Engineering an antibody Fv against an ArsR family regulator

The antibody covers a surface of helices and strands on an ArsR family transcriptional regulator from Desulfovibrionaceae, where exposed leucine and alanine side chains lie among glutamates and arginines. All structures and binding outcomes here are computed, with no measured affinities behind them.

Target: MKNRTLDALQGACRRAVILRFLSEDPDHAMETRLLRSALKAVSYGVPLRQVNEDAAWLELRGLVACENAEDMLIVRITRRGLDVVAGDETVDGVERSYMEM

Starting Fv: VH: EVQLVESGGGVVQPGRSLRLSCAASGFTFSNKIMHWVRQAPGKGLEWVAVISLQLSPTYYADSVKGRFTISRDNSKSTLYLQMNNLRAEDTAVYYCARDDMTVDGGFYYIPRSFDYWGQGTLVTVSS VL: QSVLTQPPSVSAAPGQKVTISCSGSSSLIGGPDVSWYQQLPGTAPKLLIYDNDNRGSGIPDRFSGSKSGTSATLGITGLQTGDEADYYCGTWDDDEDGMVFGGGTKLTVL

Structure prediction before any mutation:
Amino acid sequence: MKNRTLDALQGACRRAVILRFLSEDPDHAMETRLLRSALKAVSYGVPLRQVNEDAAWLELRGLVACENAEDMLIVRITRRGLDVVAGDETVDGVERSYMEM
Amino acid sequence: EVQLVESGGGVVQPGRSLRLSCAASGFTFSNKIMHWVRQAPGKGLEWVAVISLQLSPTYYADSVKGRFTISRDNSKSTLYLQMNNLRAEDTAVYYCARDDMTVDGGFYYIPRSFDYWGQGTLVTVSS
Amino acid sequence: QSVLTQPPSVSAAPGQKVTISCSGSSSLIGGPDVSWYQQLPGTAPKLLIYDNDNRGSGIPDRFSGSKSGTSATLGITGLQTGDEADYYCGTWDDDEDGMVFGGGTKLTVL
């Protein structure tokens, strides 16, 4: 991990949990308000702005594809994102060790 | 039809600023990752910056970090590049480029390829 | 952009075939997918190949792409005088969070 602060680790773990939730969703997609609620239920509660920033971060690395639908952001896991969840690939800034909570 | 039209280029002195615009039409601009790419006269392509669907994150080539800022206004379907403290080596044609998602075999991909480019706008930095 | 290596030029006669190579590190070619761009004289670049071997929209099948290990190849068959252009490979560098282009290859059709 390039940045070893607690904030960076918390962000890396949260992004891994986001990918797990998306991979488990039947449509492989969730809107960010639903993601926020799911994250809160597993002790990763953050403001919606942070969930949106995580989604954008993941998209710029090709792990999710996002779509703006009016005032909603729909987040879809990509094939590369699924490979990260499966452990077939690692990405700096996504900390898989907490995915199995 | 997908169109990307750059504007705002010109001749400026070193140390000055310019702001480039890229007007997009023919697609849903707010759903595309957008990039700036430049090409110095007689040289190859150099990637400059990327912006997500939101205002951040943004990433920059090392050669422009701290001097250039990529931004977008989704309501105006317009991409911007604010270029400060310009140097002679910033002389180039500046292109905006679209990075699109694809679907293949039921899976989503971000190909990291630029499927549409503008015609470019020339920035010349000279004394 | 110093890390994707292309030959500076290639040439062949009309009707012939050429290949253009793009080589780099495992982090630039081994993992990431490769794209190829054509830049005709005085024009903007145009996407030819994405995801190593998929043709862009409207690209004829005489253009092909492949990747093996840390080397990618653009193939052009049935060369035409209109193919005379600069050709660039490109990949996303996850380590540096940016796109990297090769130095370009000038194709001359003699």

Antibody residues carry H: (heavy) or L: (light), and target residues have no prefix. Numbering runs sequentially along each chain. Every design is made from and compared with the template, the best design so far, initially the starting Fv.

1. H:I33N and H:L53V change two hydrophobic residues: H:I33 in CDR-H1 rests against E59 and L60, and H:L53 in CDR-H2 against E59 and C66. Predicted binding is greatly reduced, and no reliable complex emerges. Added polarity or a shorter side chain may spoil this packing.

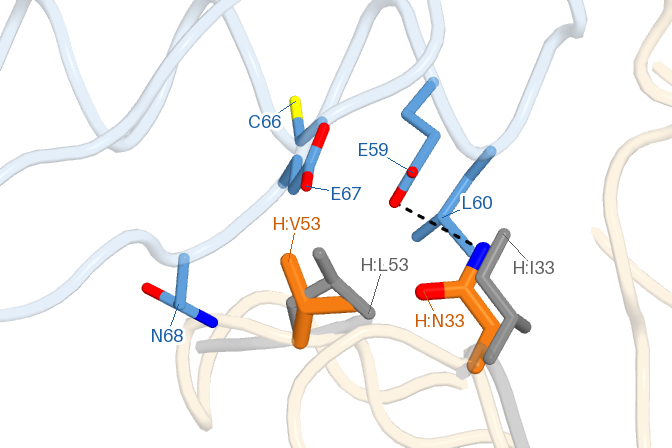
H:L53V and H:I33N near E59, L60 and C66, with old side chains gray, new ones orange and target residues blue. Dashes in these pictures mark polar contacts in a single prediction; a bond that most other predictions lack is treated as absent in the text.

2. H:L53V now joins H:F107I, at a CDR-H3 contact with R79 and L82, and L:E96G, at a CDR-L3 position without steady contact. Predicted binding falls sharply. The Fv cannot be placed confidently, perhaps because the smaller hydrophobic side chains fill their sites poorly.

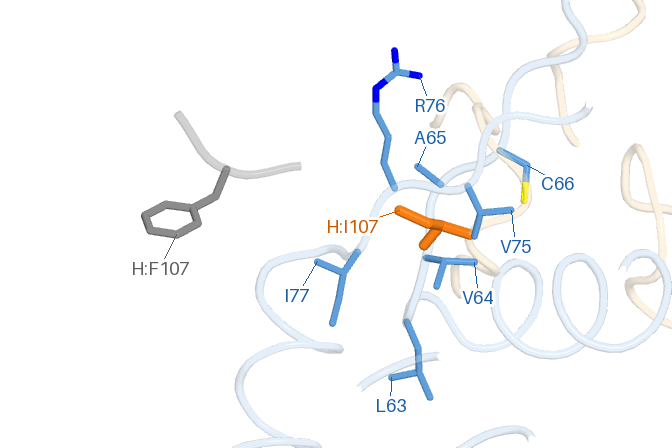
H:F107I overlaid on the template pose, near V64, A65 and R76.

3. H:S52A and H:R112L accompany H:F107I. H:S52 in CDR-H2 and H:R112 in CDR-H3 both touch L60, and the arginine hydrogen-bonds to the backbone of E59 and L60. The result is a large reduction in predicted binding, with no dependable pose. Leucine's inability to donate those bonds may contribute.

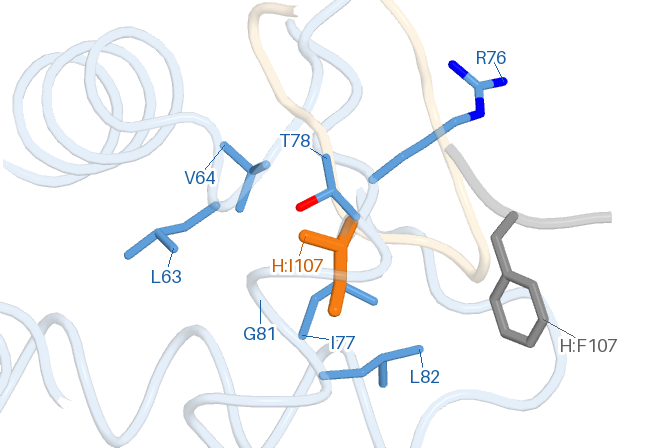
H:F107I overlaid on the template pose, near R76, T78 and L82.

4. H:Y108W is paired with H:R112S, which shortens that same arginine. H:Y108 in CDR-H3 lies against R76 and T78, hydrogen-bonds to R76 and shares a backbone hydrogen bond with R79. Predicted binding is strongly reduced and the pose is unresolved. Tryptophan lacks the tyrosine hydroxyl, and serine probably cannot reach the target backbone.

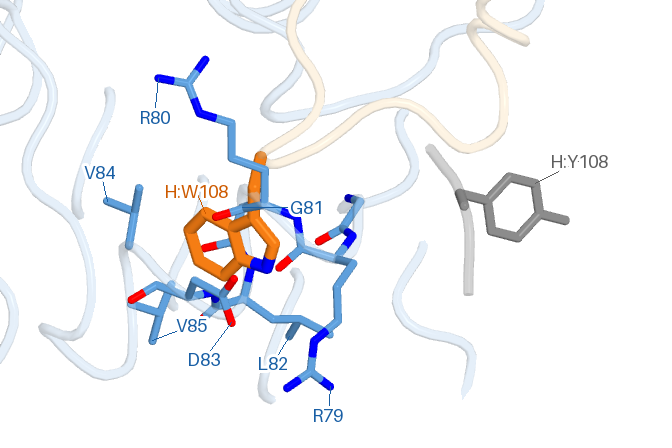
H:Y108W placed on the template pose, beside T78, R79 and L82.

5. The same contacts with R76 and L60 are altered by H:Y108Q and H:R112V. Again predicted binding drops steeply, leaving no trustworthy structure. Losing the aromatic ring, the arginine's hydrogen bonds or both could explain it.

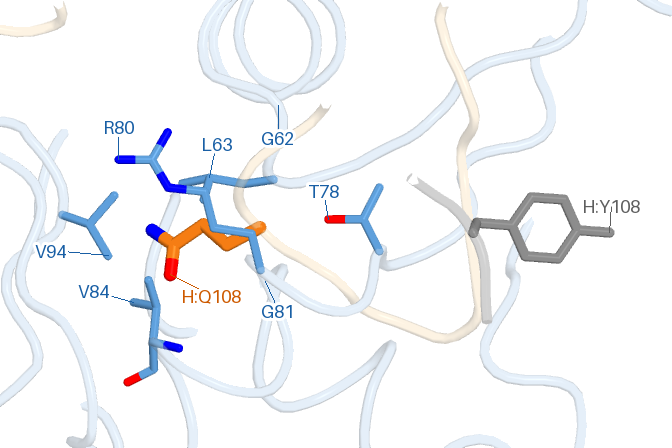
H:Y108Q placed on the template pose, near G62, T78 and R80.

6. H:N31H replaces a CDR-H1 residue that touches E67 and hydrogen-bonds to the N68 backbone, while H:S52T adds a methyl group beside L60. Predicted binding is much reduced. No clear pose results; either larger side chain might crowd a close fit.

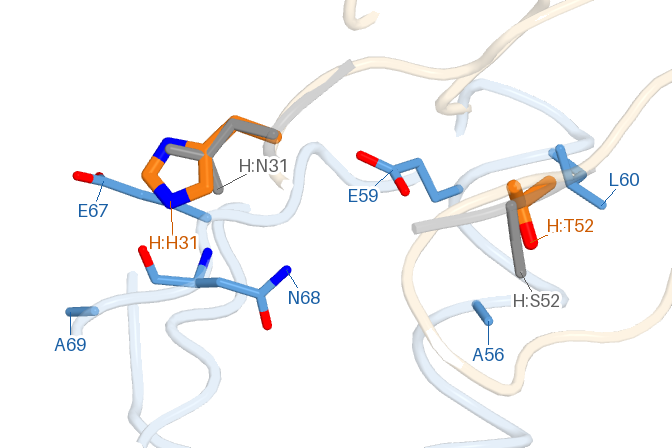
H:N31H and H:S52T overlaid on the template pose, near L60, E67 and N68.

7. H:Q54V removes a CDR-H2 hydrogen bond to N68, H:M101K changes a CDR-H3 contact with A65, and L:D33P replaces a CDR-L1 residue with no steady partner. Predicted binding is greatly improved, and this design becomes the template. In a shifted pose, H:V54 meets N52 and L73, L:P33 grazes R61 and R80, and H:F107 leaves R79 and L82. H:K101 keeps the A65 contact and hydrogen-bonds to the C66 backbone. Lysine plausibly suits this site by combining a methionine-like stem with a donor tip, although the three mutations' contributions cannot be separated.

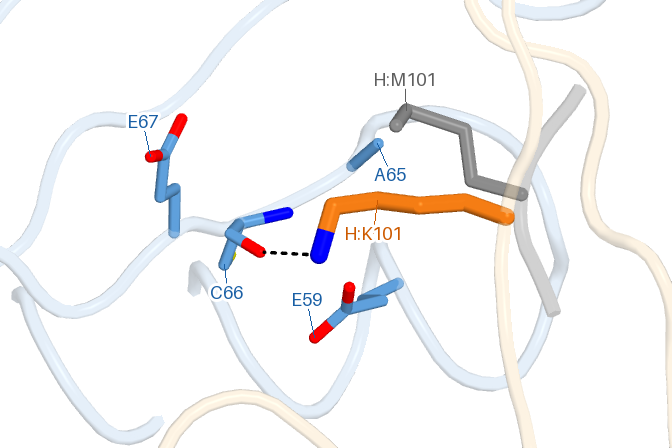
H:M101K beside E59, A65, C66 and E67.

8. H:V54K and H:P57N alter CDR-H2, where the valine touches N52 and L73 and the proline touches E53 and A56. L:G31K replaces a CDR-L1 glycine whose backbone bonds to R80. Predicted binding is reduced. As the pose moves, H:K54 retains only L73, H:N57 retains only A56, and L:K31 bonds to the T90 backbone. Poorer nonpolar packing is a possible cause.

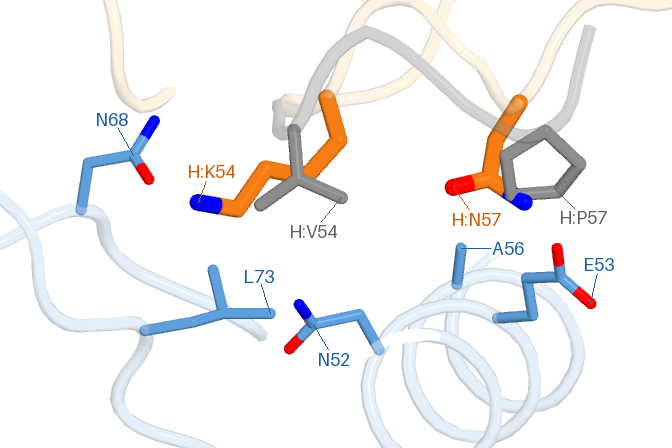
H:V54K and H:P57N near N52, E53, A56 and L73.

9. H:I33S changes the contact with E59 and L60, L:G31S changes the glycine bonded to R80, and H:P111W enlarges a CDR-H3 residue without steady contact. A large loss of predicted binding follows. In the altered pose, H:S33 only brushes E59, and neither other new residue holds the target. Serine is probably too small to cover L60, though the other mutations may also disturb their loops.

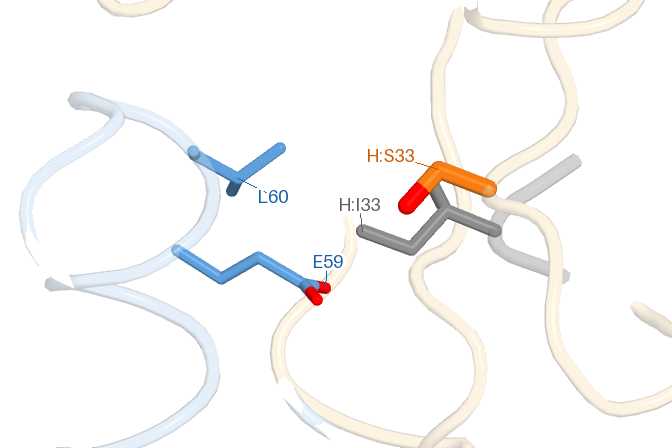
H:I33S beside E59 and L60.

10. H:L55D changes a CDR-H2 residue with no lasting contact, and L:E96G changes one whose backbone now bonds to R61. Predicted binding is essentially unchanged, so the template stays. Neither new residue engages the target. The pose shifts, and gains such as a hydrogen bond from H:Y59 to R61 may offset lost packing at H:V54.

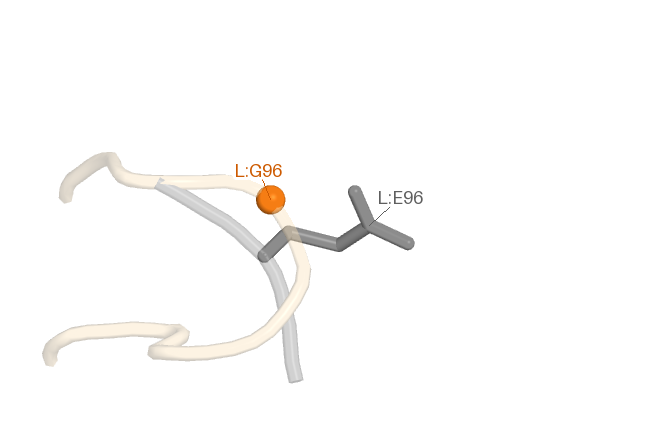
L:E96G, with the template overlaid on the new pose and no target residue close enough to draw.

11. H:N31T alters the contact with E67 and N68, while L:W92Q removes a CDR-L3 ring lying against L60 and R61. Together they greatly reduce predicted binding, and the complex is uncertain. Threonine may miss the backbone bond, and glutamine offers less packing surface than tryptophan.

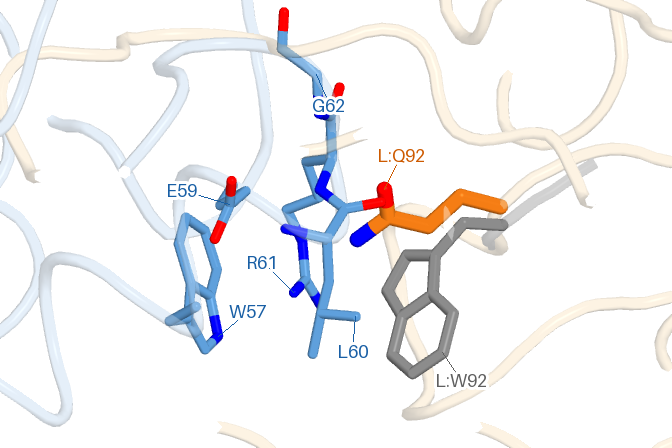
L:W92Q overlaid on the template pose, near W57, L60 and R61.

12. H:L55D, at a noncontacting position, returns with H:Y109E, which replaces a CDR-H3 ring resting on A65 and R76. Predicted binding is improved, and both mutations enter the template. H:E109 forms a salt bridge with R79, while H:D55 has no steady partner. The pose adjusts, bringing H:S52 and H:P57 onto L60 and taking H:V54 off N52 and L73. Since design 10 also carries H:L55D without a gain, charge pairing with R79 is the likelier explanation, though it is not tested alone.

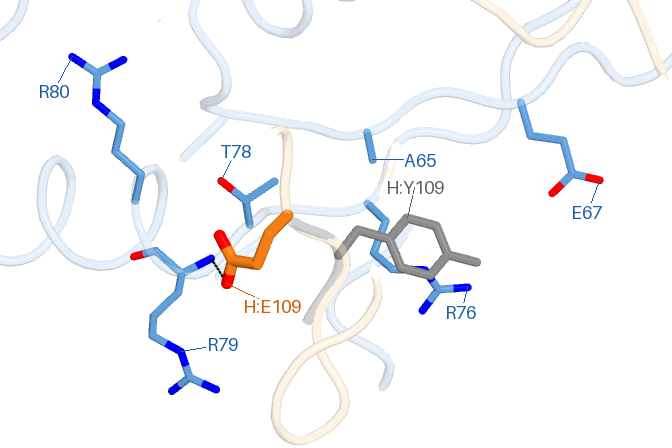
H:Y109E near A65, R76 and R79.

13. H:F107I replaces a ring now touching H28, R79 and L82, and H:R112L replaces the arginine bonded to the E59 and L60 backbone. This pair reduces predicted binding. Neither new residue keeps steady contact, and although H:Y108 reaches L82, it leaves A65 and R76. The aliphatic replacements apparently reproduce neither the ring's packing nor the arginine's bonds.

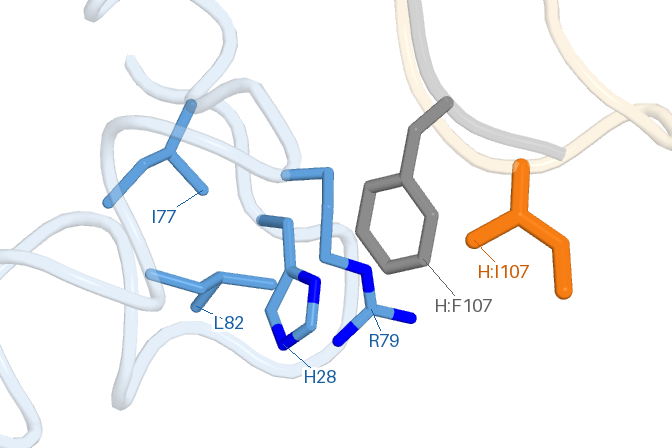
H:F107I near H28, R79 and L82.

14. H:S56H, H:P57W and H:Y59H all lie in CDR-H2. The serine touches E53, the proline covers A56, W57 and L60, and the tyrosine touches L60 and bonds to R61. Predicted binding is sharply reduced. Neither histidine holds a contact, and H:W57 meets only E53 and A56, suggesting that the loop fits the helix less closely.

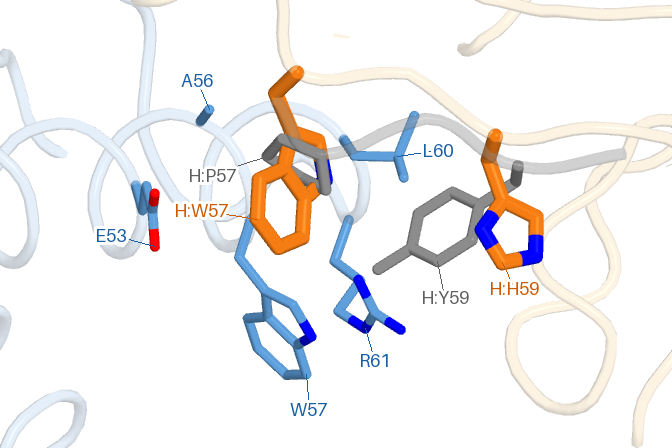
H:P57W and H:Y59H near A56, W57, L60 and R61.

15. In CDR-H3, H:D104V changes a residue whose backbone bonds to R79, H:Y108A removes the ring against A65 and R76, and H:R112N shortens the donor to E59 and L60. Predicted binding falls far below the template's. Without a credible pose, lost packing and reach remain tentative explanations.

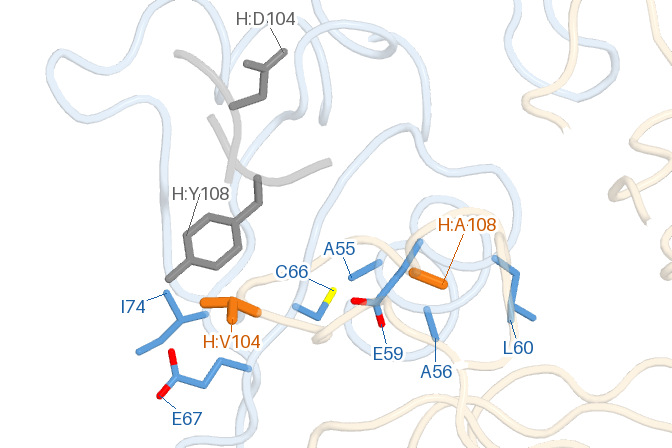
H:Y108A and H:D104V overlaid on the template pose, near E59, L60 and C66.

16. H:I33N, beside E59 and L60, and H:F107I, beside H28, R79 and L82, join L:D94E, which lengthens the CDR-L3 salt-bridge partner of R80. The reduction in predicted binding is large, and no pose is convincing. Charge is conserved, so disrupted packing or salt-bridge geometry may be responsible.

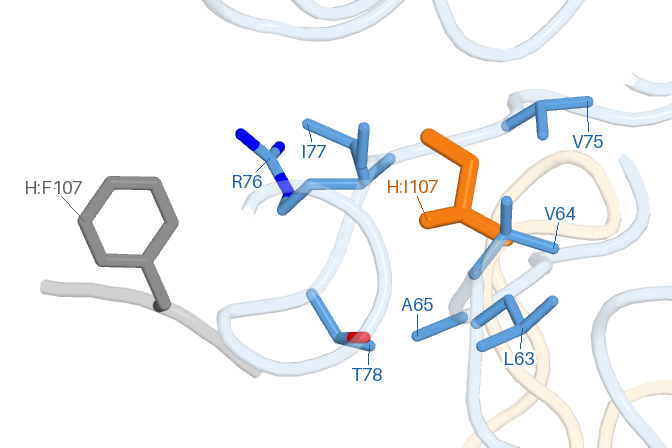
H:F107I placed on the template pose, near A65, R76 and T78.

17. H:I33N again changes the contact with E59 and L60, now with L:P32N at a noncontacting CDR-L1 position. Predicted binding is severely reduced, with no reliable placement. Every design replacing H:I33 fares badly, which suggests a need for hydrophobic bulk there, although removing proline could also loosen CDR-L1.

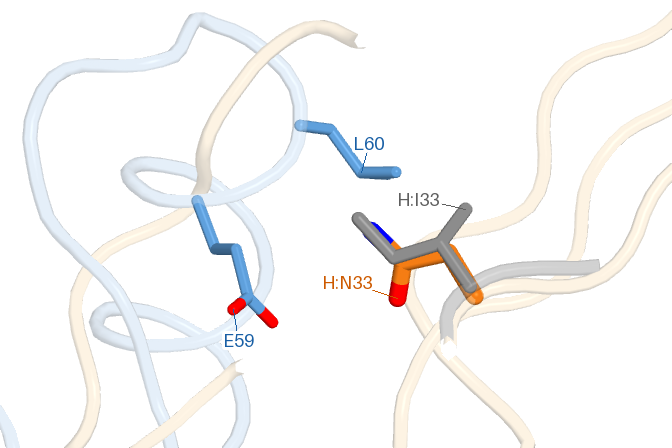
H:I33N overlaid on the template pose, beside E59 and L60.

18. H:I33A trims the side chain against E59 and L60, H:Y108W enlarges the ring against A65 and R76, and L:D97N neutralizes the CDR-L3 salt-bridge partner of R61. Predicted binding is greatly reduced. The pose is too uncertain to assign contacts, but a cavity, crowding or lost charge pairing could each contribute.

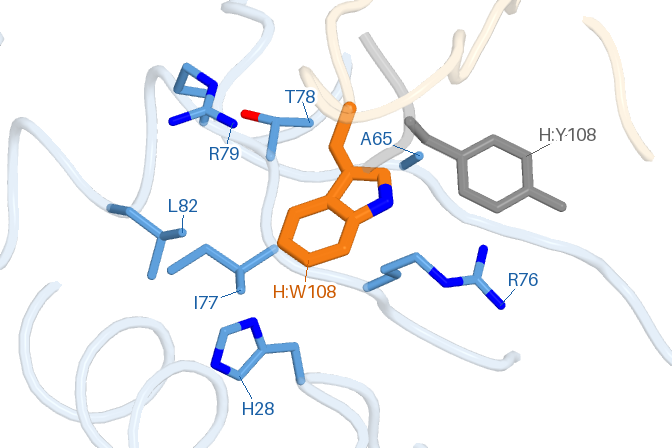
H:Y108W near A65, R76, R79 and L82.

Design 12 is the best overall, carrying H:Q54V, H:L55D, H:M101K, H:Y109E and L:D33P. Its predicted binding is greatly improved over the starting Fv, and its interface is modelled with moderate confidence.

Final Fv: VH: EVQLVESGGGVVQPGRSLRLSCAASGFTFSNKIMHWVRQAPGKGLEWVAVISLVDSPTYYADSVKGRFTISRDNSKSTLYLQMNNLRAEDTAVYYCARDDKTVDGGFYEIPRSFDYWGQGTLVTVSS VL: QSVLTQPPSVSAAPGQKVTISCSGSSSLIGGPPVSWYQQLPGTAPKLLIYDNDNRGSGIPDRFSGSKSGTSATLGITGLQTGDEADYYCGTWDDDEDGMVFGGGTKLTVL

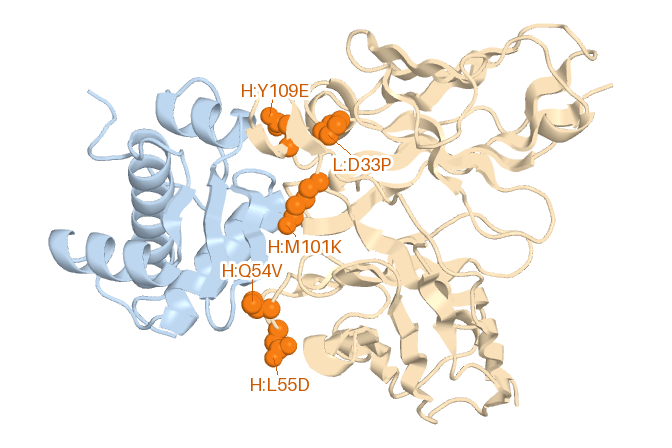
The final complex, with the target pale blue, the Fv pale orange and side chains differing from the start as orange spheres.

The predictions favor close packing around E59 and L60, supplied by hydrophobic H:I33, H:L53 and H:P57, small H:S52 and aromatic H:Y59. They also favor donors that reach the target backbone: H:N31 to N68, H:R112 to E59 and L60, and H:K101 to C66. Rings at H:F107 and H:Y108 cover the neighboring surface around L82 and R76, while H:I110 covers G62 and A65. Complementary charges complete the interface, pairing H:K101 with E59, H:E109 with R79, L:D94 with R80 and L:D97 with R61.

Because the mutations come in groups, preferences at single positions are inferences. Within that limit, the predictions favor keeping this core and offering acidic partners to R79, R80 and R61. They disfavor small or polar residues at H:33, isoleucine at H:107, added bulk at H:57, and replacing H:N31, H:Y108 or H:R112.